The target was a PfkB family carbohydrate kinase from Gammaproteobacteria, possibly a single domain of it: MDAGKQAGALVILNPAPWKPVEHALLRKVDLLTPNATEAGLMTGRRVDSLTAAAEAADVLHAQGARNVIINLGASGALLSEHGVKSPI

The starting design was a 92-residue minibinder: SPYEEDEEVEETINVYDTKGRRYEVRVLRVKKGKNIVEVELPVEGLSDEQKLLLAASYYIQRDYFEELKGLKIYRPRMRREGNRTIFEFELL

Here is the predicted structure of the unmutated complex.
Amino acid sequence: MDAGKQAGALVILNPAPWKPVEHALLRKVDLLTPNATEAGLMTGRRVDSLTAAAEAADVLHAQGARNVIINLGASGALLSEHGVKSPI
Amino acid sequence: SPYEEDEEVEETINVYDTKGRRYEVRVLRVKKGKNIVEVELPVEGLSDEQKLLLAASYYIQRDYFEELKGLKIYRPRMRREGNRTIFEFELL
Repeated sequence: MDAGKQAGALVILNPAPWKPVEHALLRKVDLLTPNATEAGLMTGRRVDSLTAAAEAADVLHAQGARNVIINLGASGALLSEHGVKSPI
Repeated sequence: SPYEEDEEVEETINVYDTKGRRYEVRVLRVKKGKNIVEVELPVEGLSDEQKLLLAASYYIQRDYFEELKGLKIYRPRMRREGNRTIFEFELL
């Protein structure tokens, strides 16, 4: 029975390449996965370090994103998490 | 081949949290056509939610795949095999 099968669908938004996203849409996203350039475009910030990435993630949270991973290329990624709606 | 082939992938990404902790996410296997990844993550000290998000970080490495751009909805599933935690991300 499909109706009883699933909780915890994971909504991922990969915003590449991206125009500004409605904040109402961001609030429905479980995980936003920009690279540094996209995070910069979405936030108006220069994202060139882990510290700058964390600051950009704070702006994205204020815009509605629940969890943010910012791809920093060879430097790895920054995860800023506030949890998911349901575990699997 | 009469069935799906596994692709063994050994990719590692360093993921940092906002508290400065570093996590090494190692992707060990990808099943073609289903977006199923097998990852090696620390077993202790992480919640299932943290493990899920760390495993999902694999998709940021794959942002050059057209099928992963934009808004996607996944059904995640998790199981443990020894010191590995395996995640499936079925595209809905």

The site centered on the target's β-strands. The binder paired one strand with target L10 and I12, paired another with target A77 and L79, and laid its helix across target L31, I69 and L79. Structures here were computed, and every verdict on binding came from a prediction, not a measurement. Each mutant was made from the incumbent, the best design up to that point, and compared with it.

The first mutant swapped Q to R at position 50, where the helix glutamine lay against target E81 and hydrogen-bonded to it. Predicted association with the target was strongly disfavored relative to the incumbent. R50 formed a salt bridge with target D30, and the binder sat in a different pose. The longer, charged side chain apparently could not stand in for glutamine beside E81.

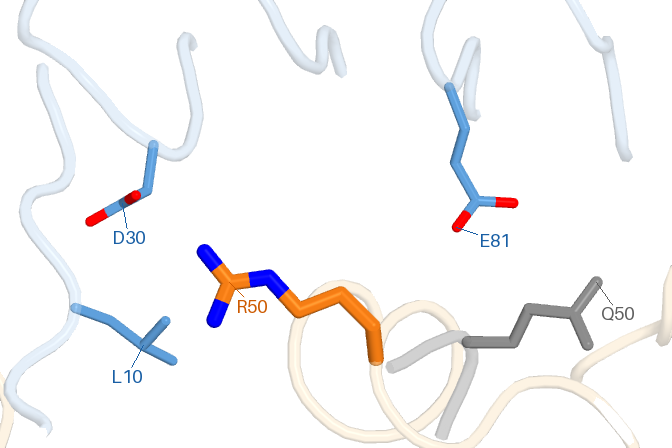
Q to R at position 50 near target L10, D30 and E81, with the old side chain gray, the new one orange and target residues blue. In every panel, a dashed line is a polar contact in that particular model; the text goes by what most predictions agree on, which may be fewer bonds.

Next came Y to S at position 74, a strand residue that paired its backbone with target L10 and rested its ring on target I12. Predicted binding deteriorated. S74 only grazed target G8, and binder L71 and P76 lost their packing on target V11 and L10. The ring probably helped hold the paired strands together.

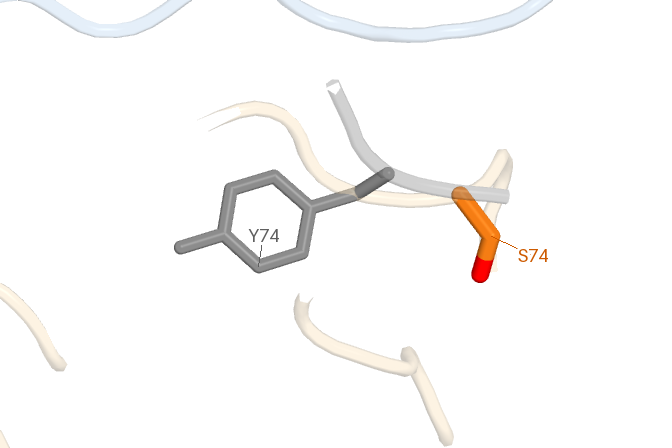
Y to S at position 74, with the old binder laid onto the new pose.

The swap of L to A at position 53 shortened a helix side chain nestled among target L31, N67, L79 and E81. The modelled interaction was undermined. A53 reached only L31, and binder Q50 lost its hydrogen bond to E81. A methyl group was probably too small to fill this space.

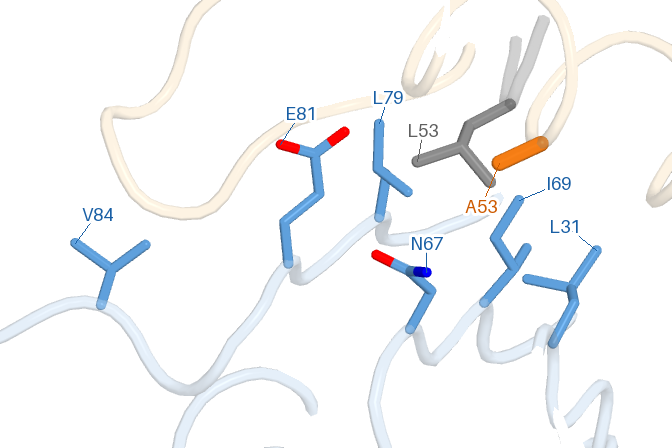
L to A at position 53, with target L31, N67, I69, L79, E81 and V84.

Three strand swaps came together: V to D at position 15, K to I at position 72 and R to K at position 75. V15 had brushed target A77 and L79, K72 had paired with target I12, and R75 had leaned on target Q6. The combination made predicted binding much weaker. I72 kept its backbone bond, but the pose shifted, D15 found no lasting contact, and binder N14 and Y16 came unpaired from target A77. Aspartate, charged and a poor strand former, was a plausible cause, though it was not tested alone.

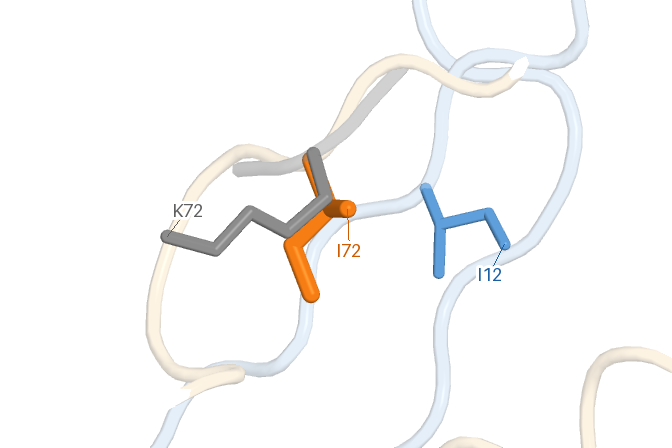
K to I at position 72, with target I12.

Another mutant combined K to R at position 19, I to V at position 60 and L to M at position 68. In the loops, K19 had no lasting target contact and L68 grazed target N14, while helix residue I60 touched target T33, I69 and N71. Predicted binding went up, and this mutant became the incumbent. The swapped positions kept much the same contacts, but binder L52 gained target I88, and binder K69 packed against and hydrogen-bonded to target N14. A subtle resettling may have helped, with no single swap identifiably responsible.

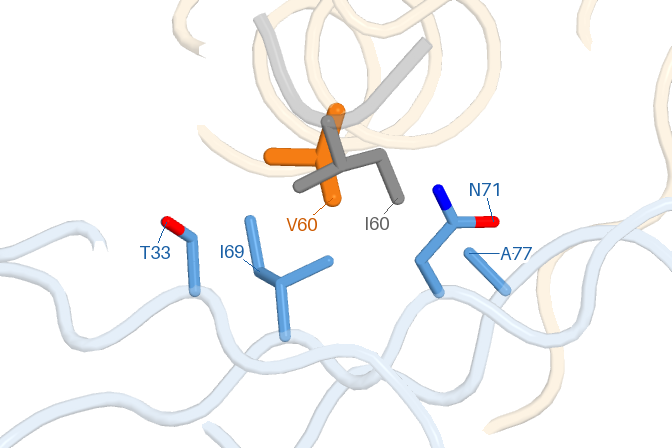
I to V at position 60, with target T33, I69, N71 and A77.

The swap of L to A at position 53 recurred on this background, where the leucine touched target L79 and E81. Per the model, it impaired recognition of the target. A53 again reached only target L31, and binder K69 lost its bonds to target N14 and P15. The repeat supported a need for bulk at position 53.

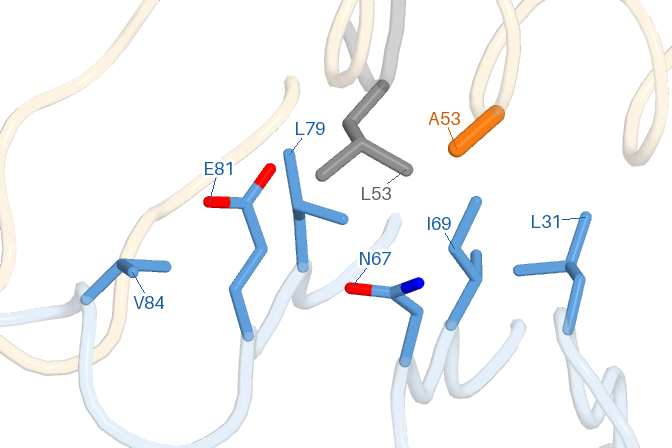
L to A at position 53 on the updated binder, with target L31, N67, I69, L79, E81 and V84.

The next mutant carried L to R at position 52, Q to E at position 61 and P to M at position 76. On the helix, L52 had touched target I88, and Q61 had bonded to the backbone of target G73 and lain against G76. Strand residue P76 had rested on target L10. Predicted association was heavily disfavored, and the model could not place the binder reliably. A charge facing nonpolar I88 might have contributed, but there were no trustworthy contacts to check.

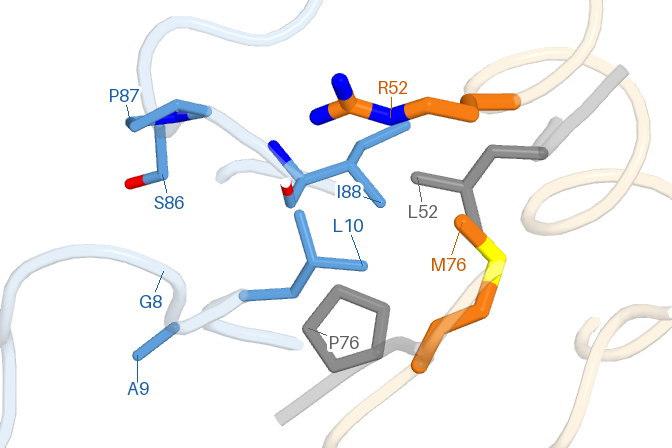
P to M at position 76 and L to R at position 52, laid onto the earlier design's pose, with target G8, A9, L10, S86, P87 and I88.

A single swap, Q to S at position 61, shortened the side chain that reached target G73 and G76. Computed binding declined. S61 hydrogen-bonded to target N71 instead, and binder K69 let go of target N14 and P15. Serine may have offered too little reach or packing surface to replace glutamine.

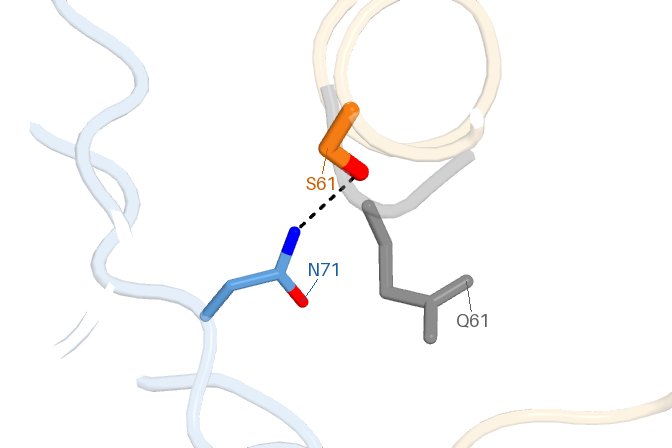
Q to S at position 61 near target N71, with the old binder laid onto the new pose.

Then came L to I at position 52, Q to I at position 61 and P to M at position 76, replacing the residues against target I88, G73 and G76, and L10, respectively. The predicted interaction was severely undermined, and again no reliable pose emerged. Added charge therefore could not explain both failures at these positions. Both mutants had lost the proline and the glutamine, and either loss, or the change at position 52, could have mattered.

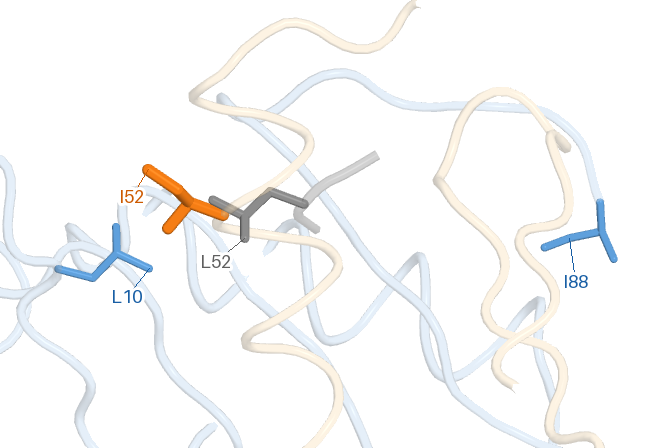
L to I at position 52, with target L10 and I88.

The swap of I to R at position 73 changed a strand residue that only skimmed target A9 and L10. It made predicted binding no different, and the incumbent stayed. R73 skimmed target L10 and V11, suggesting a position loose enough to accept a charge. Binder K69 lost its bonds to target N14 and P15 here too, so that loss did not always carry a penalty.

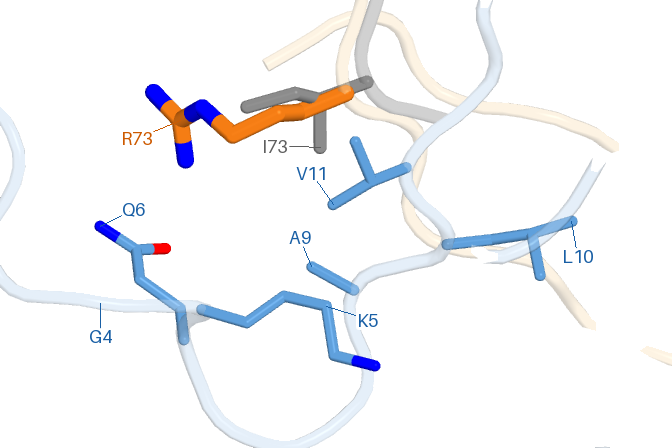
I to R at position 73, with target G4, K5, Q6, A9, L10 and V11.

Next was P to E at position 42, in a binder strand with no lasting target contact. Predicted binding rose, making this mutant the incumbent. E42 also stayed off the target, but binder Q61 gained target T33, I73 gained target V11, and the M68 backbone took up a bond to target N14 as K69 gave one up. Removing a proline may have regularized the strand, though the contacts could not establish that.

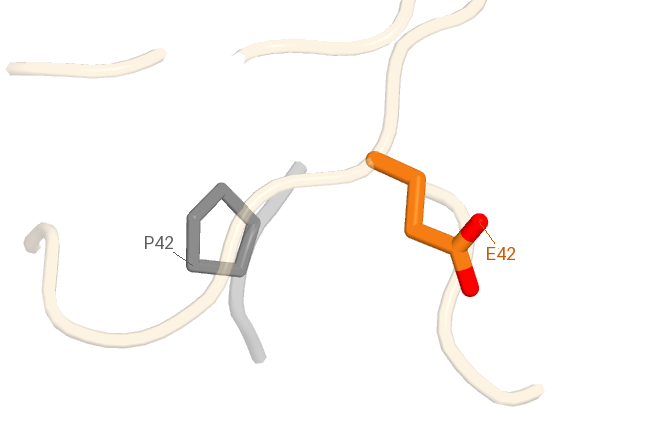
P to E at position 42, with the old binder laid onto the new pose.

The swap of R to K at position 75 altered a side chain that brushed target Q6 and G8. Per the model, recognition stayed intact. K75 was just as lightly engaged, near target A7 and G8, so there was probably little to lose.

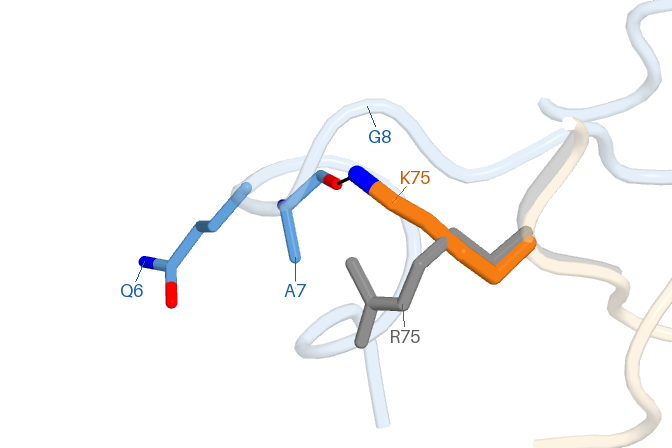
R to K at position 75, with target Q6, A7 and G8.

One mutant joined Q to T at position 61, G to W at position 70 and L to T at position 71. Q61 had lain on target T33 and N71, G70 had made a backbone bond to target N14, and L71 had covered target V11 and L13. Predicted association was on par with the incumbent. W70 now covered target V11, L13 and V29, T71 paired with target I12, and T61 made only light contact. The tryptophan seemed to take over the leucine's nonpolar role, perhaps offsetting the contacts lost by binder M68 and K69.

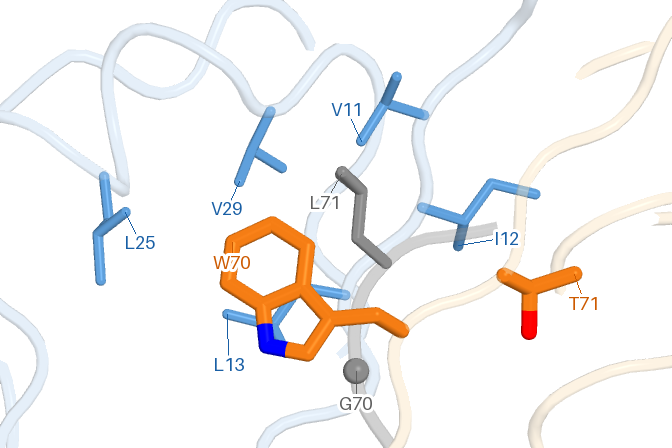
G to W at position 70 and L to T at position 71, with target V11, I12, L13, L25 and V29 and the old binder laid onto the new pose.

The swap of F to Y at position 87 added a hydroxyl to a strand residue resting on target I88. Modelled binding persisted essentially unchanged. Y87 touched I88 more lightly, which suggested that close packing by this ring was dispensable.

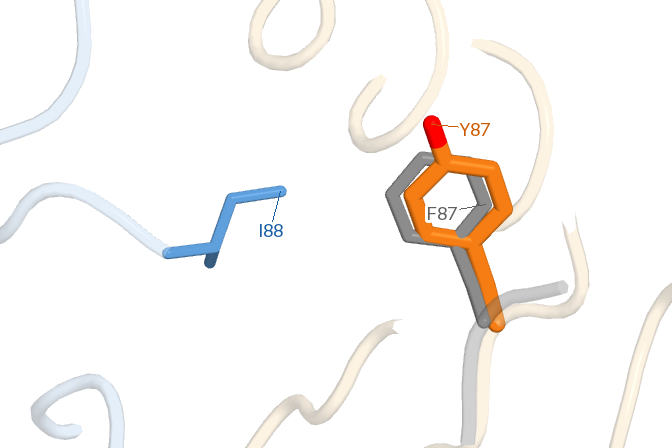
F to Y at position 87, with target I88.

Another combination was D to N at position 17, Q to L at position 61 and M to L at position 78. D17 had grazed target L78 and L79, Q61 had touched target T33 and N71, and M78 had reached target I88. The computed interaction was badly undermined. N17 hydrogen-bonded to target E81, but neither new leucine held a contact, and binder M68 and K69 lost their hold on target N14 and P15. These losses together probably outweighed the new bond.

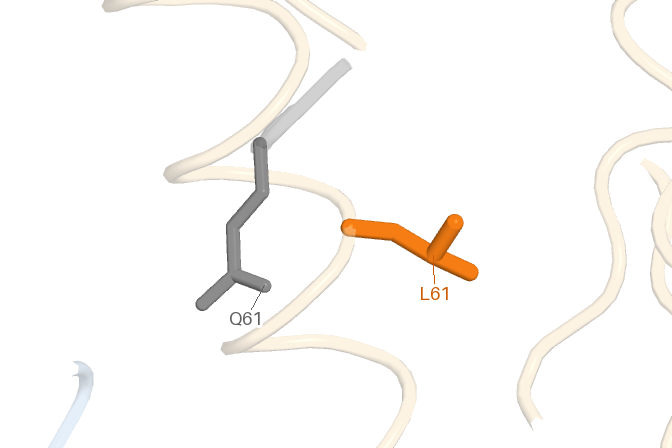
Q to L at position 61, with the old binder laid onto the new pose.

The swap of K to R at position 69 changed a loop residue that touched target N14 and A16, bonded to the P15 backbone and formed a salt bridge with E38. It left predicted binding about the same. R69 kept all but the N14 contact, consistent with either long, positive side chain serving here.

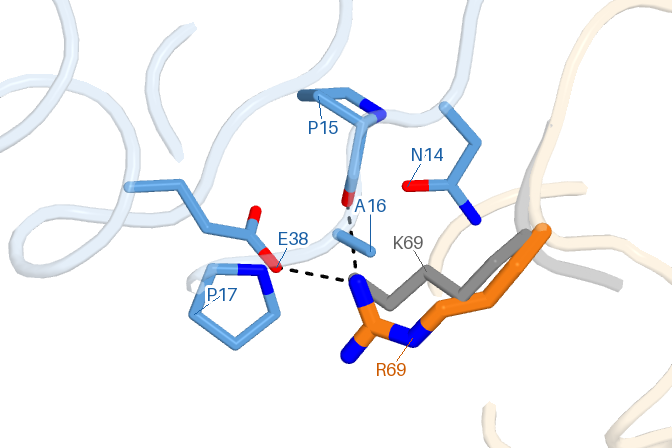
K to R at position 69, with target N14, P15, A16, P17 and E38.

Next came Y to W at position 16, L to V at position 54 and G to S at position 70. Y16 had touched target L50 and paired with A77 and L79, L54 had rested on target I69, and G70 had bonded to target N14. Predicted binding fell sharply. Yet all those contacts survived, W16 added target L78 and S75, and V54 added target L79. Binder K69 lost its bond to target P15, but the contacts did not explain so large a drop.

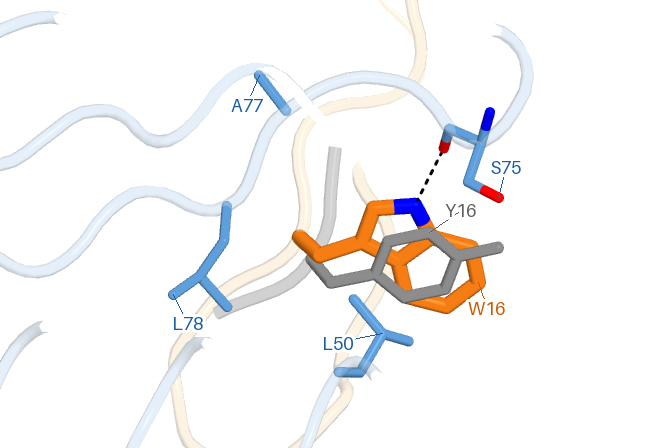
Y to W at position 16, with target L50, S75, A77 and L78.

The swap of E to Q at position 49 neutralized a helix residue lying against target V84. Per the model, recognition was preserved. Q49 moved to target S86, implying that the charge mattered little.

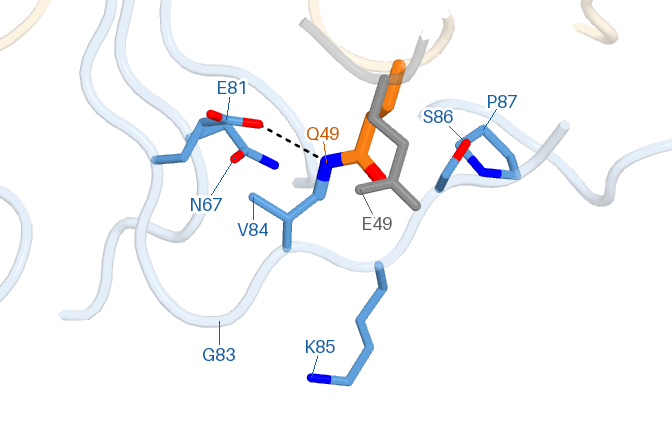
E to Q at position 49, with target N67, E81, G83, V84, K85, S86 and P87.

The swap of R to M at position 75 removed the charge beside target Q6 and G8, which the arginine had only brushed. Predicted association matched the incumbent's. M75 settled against target G8 and A9, apparently too peripheral a contact to help.

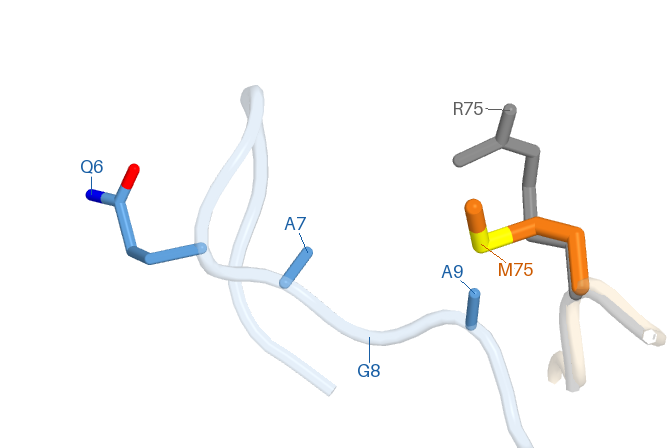
R to M at position 75, with target Q6, A7, G8 and A9.

The best design overall carried K to R at position 19, P to E at position 42, I to V at position 60 and L to M at position 68. It had a confidently modelled interface and was predicted to bind far better than the start: SPYEEDEEVEETINVYDTRGRRYEVRVLRVKKGKNIVEVELEVEGLSDEQKLLLAASYYVQRDYFEEMKGLKIYRPRMRREGNRTIFEFELL

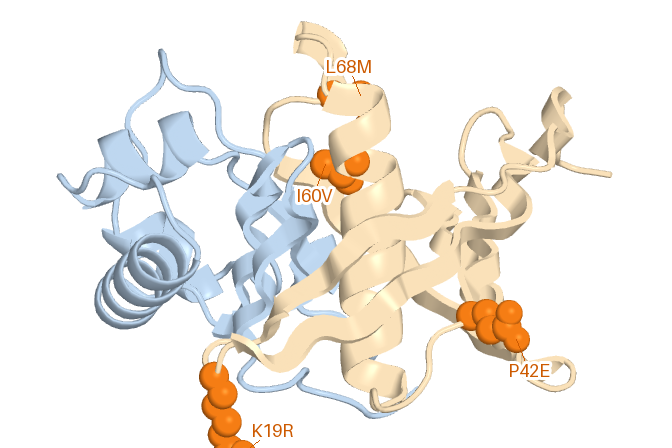
The final complex, with the target pale blue, the binder pale orange and side chains that differ from the start as orange spheres.

The predictions favored a binder that kept both strand pairings: its N14 and Y16 with target A77 and L79, and its G70, K72 and Y74 with target N14, I12 and L10. The clearest side-chain preferences were for a bulky residue like tyrosine at binder position 74 over target I12, leucine at 53, glutamine at 50 beside target E81, and glutamine over serine at 61. The best design also offered nonpolar cover for target V11 and L13 from L71, for target L10 from P76 and F89, and for target I88 from L52 and M78. Lysine or arginine suited binder position 69, facing target E38, while positions 49, 73, 75 and 87 tolerated the swaps tried.

The predictions argued against arginine at binder position 50 and small side chains at 53 or 74. Aspartate at 15, methionine at 76 and nonpolar residues at 61 were suspect, though seen only in combinations. Added contacts alone did not ensure better predicted binding, and both gains came from swaps that barely altered their own contacts while the interface adjusted around them.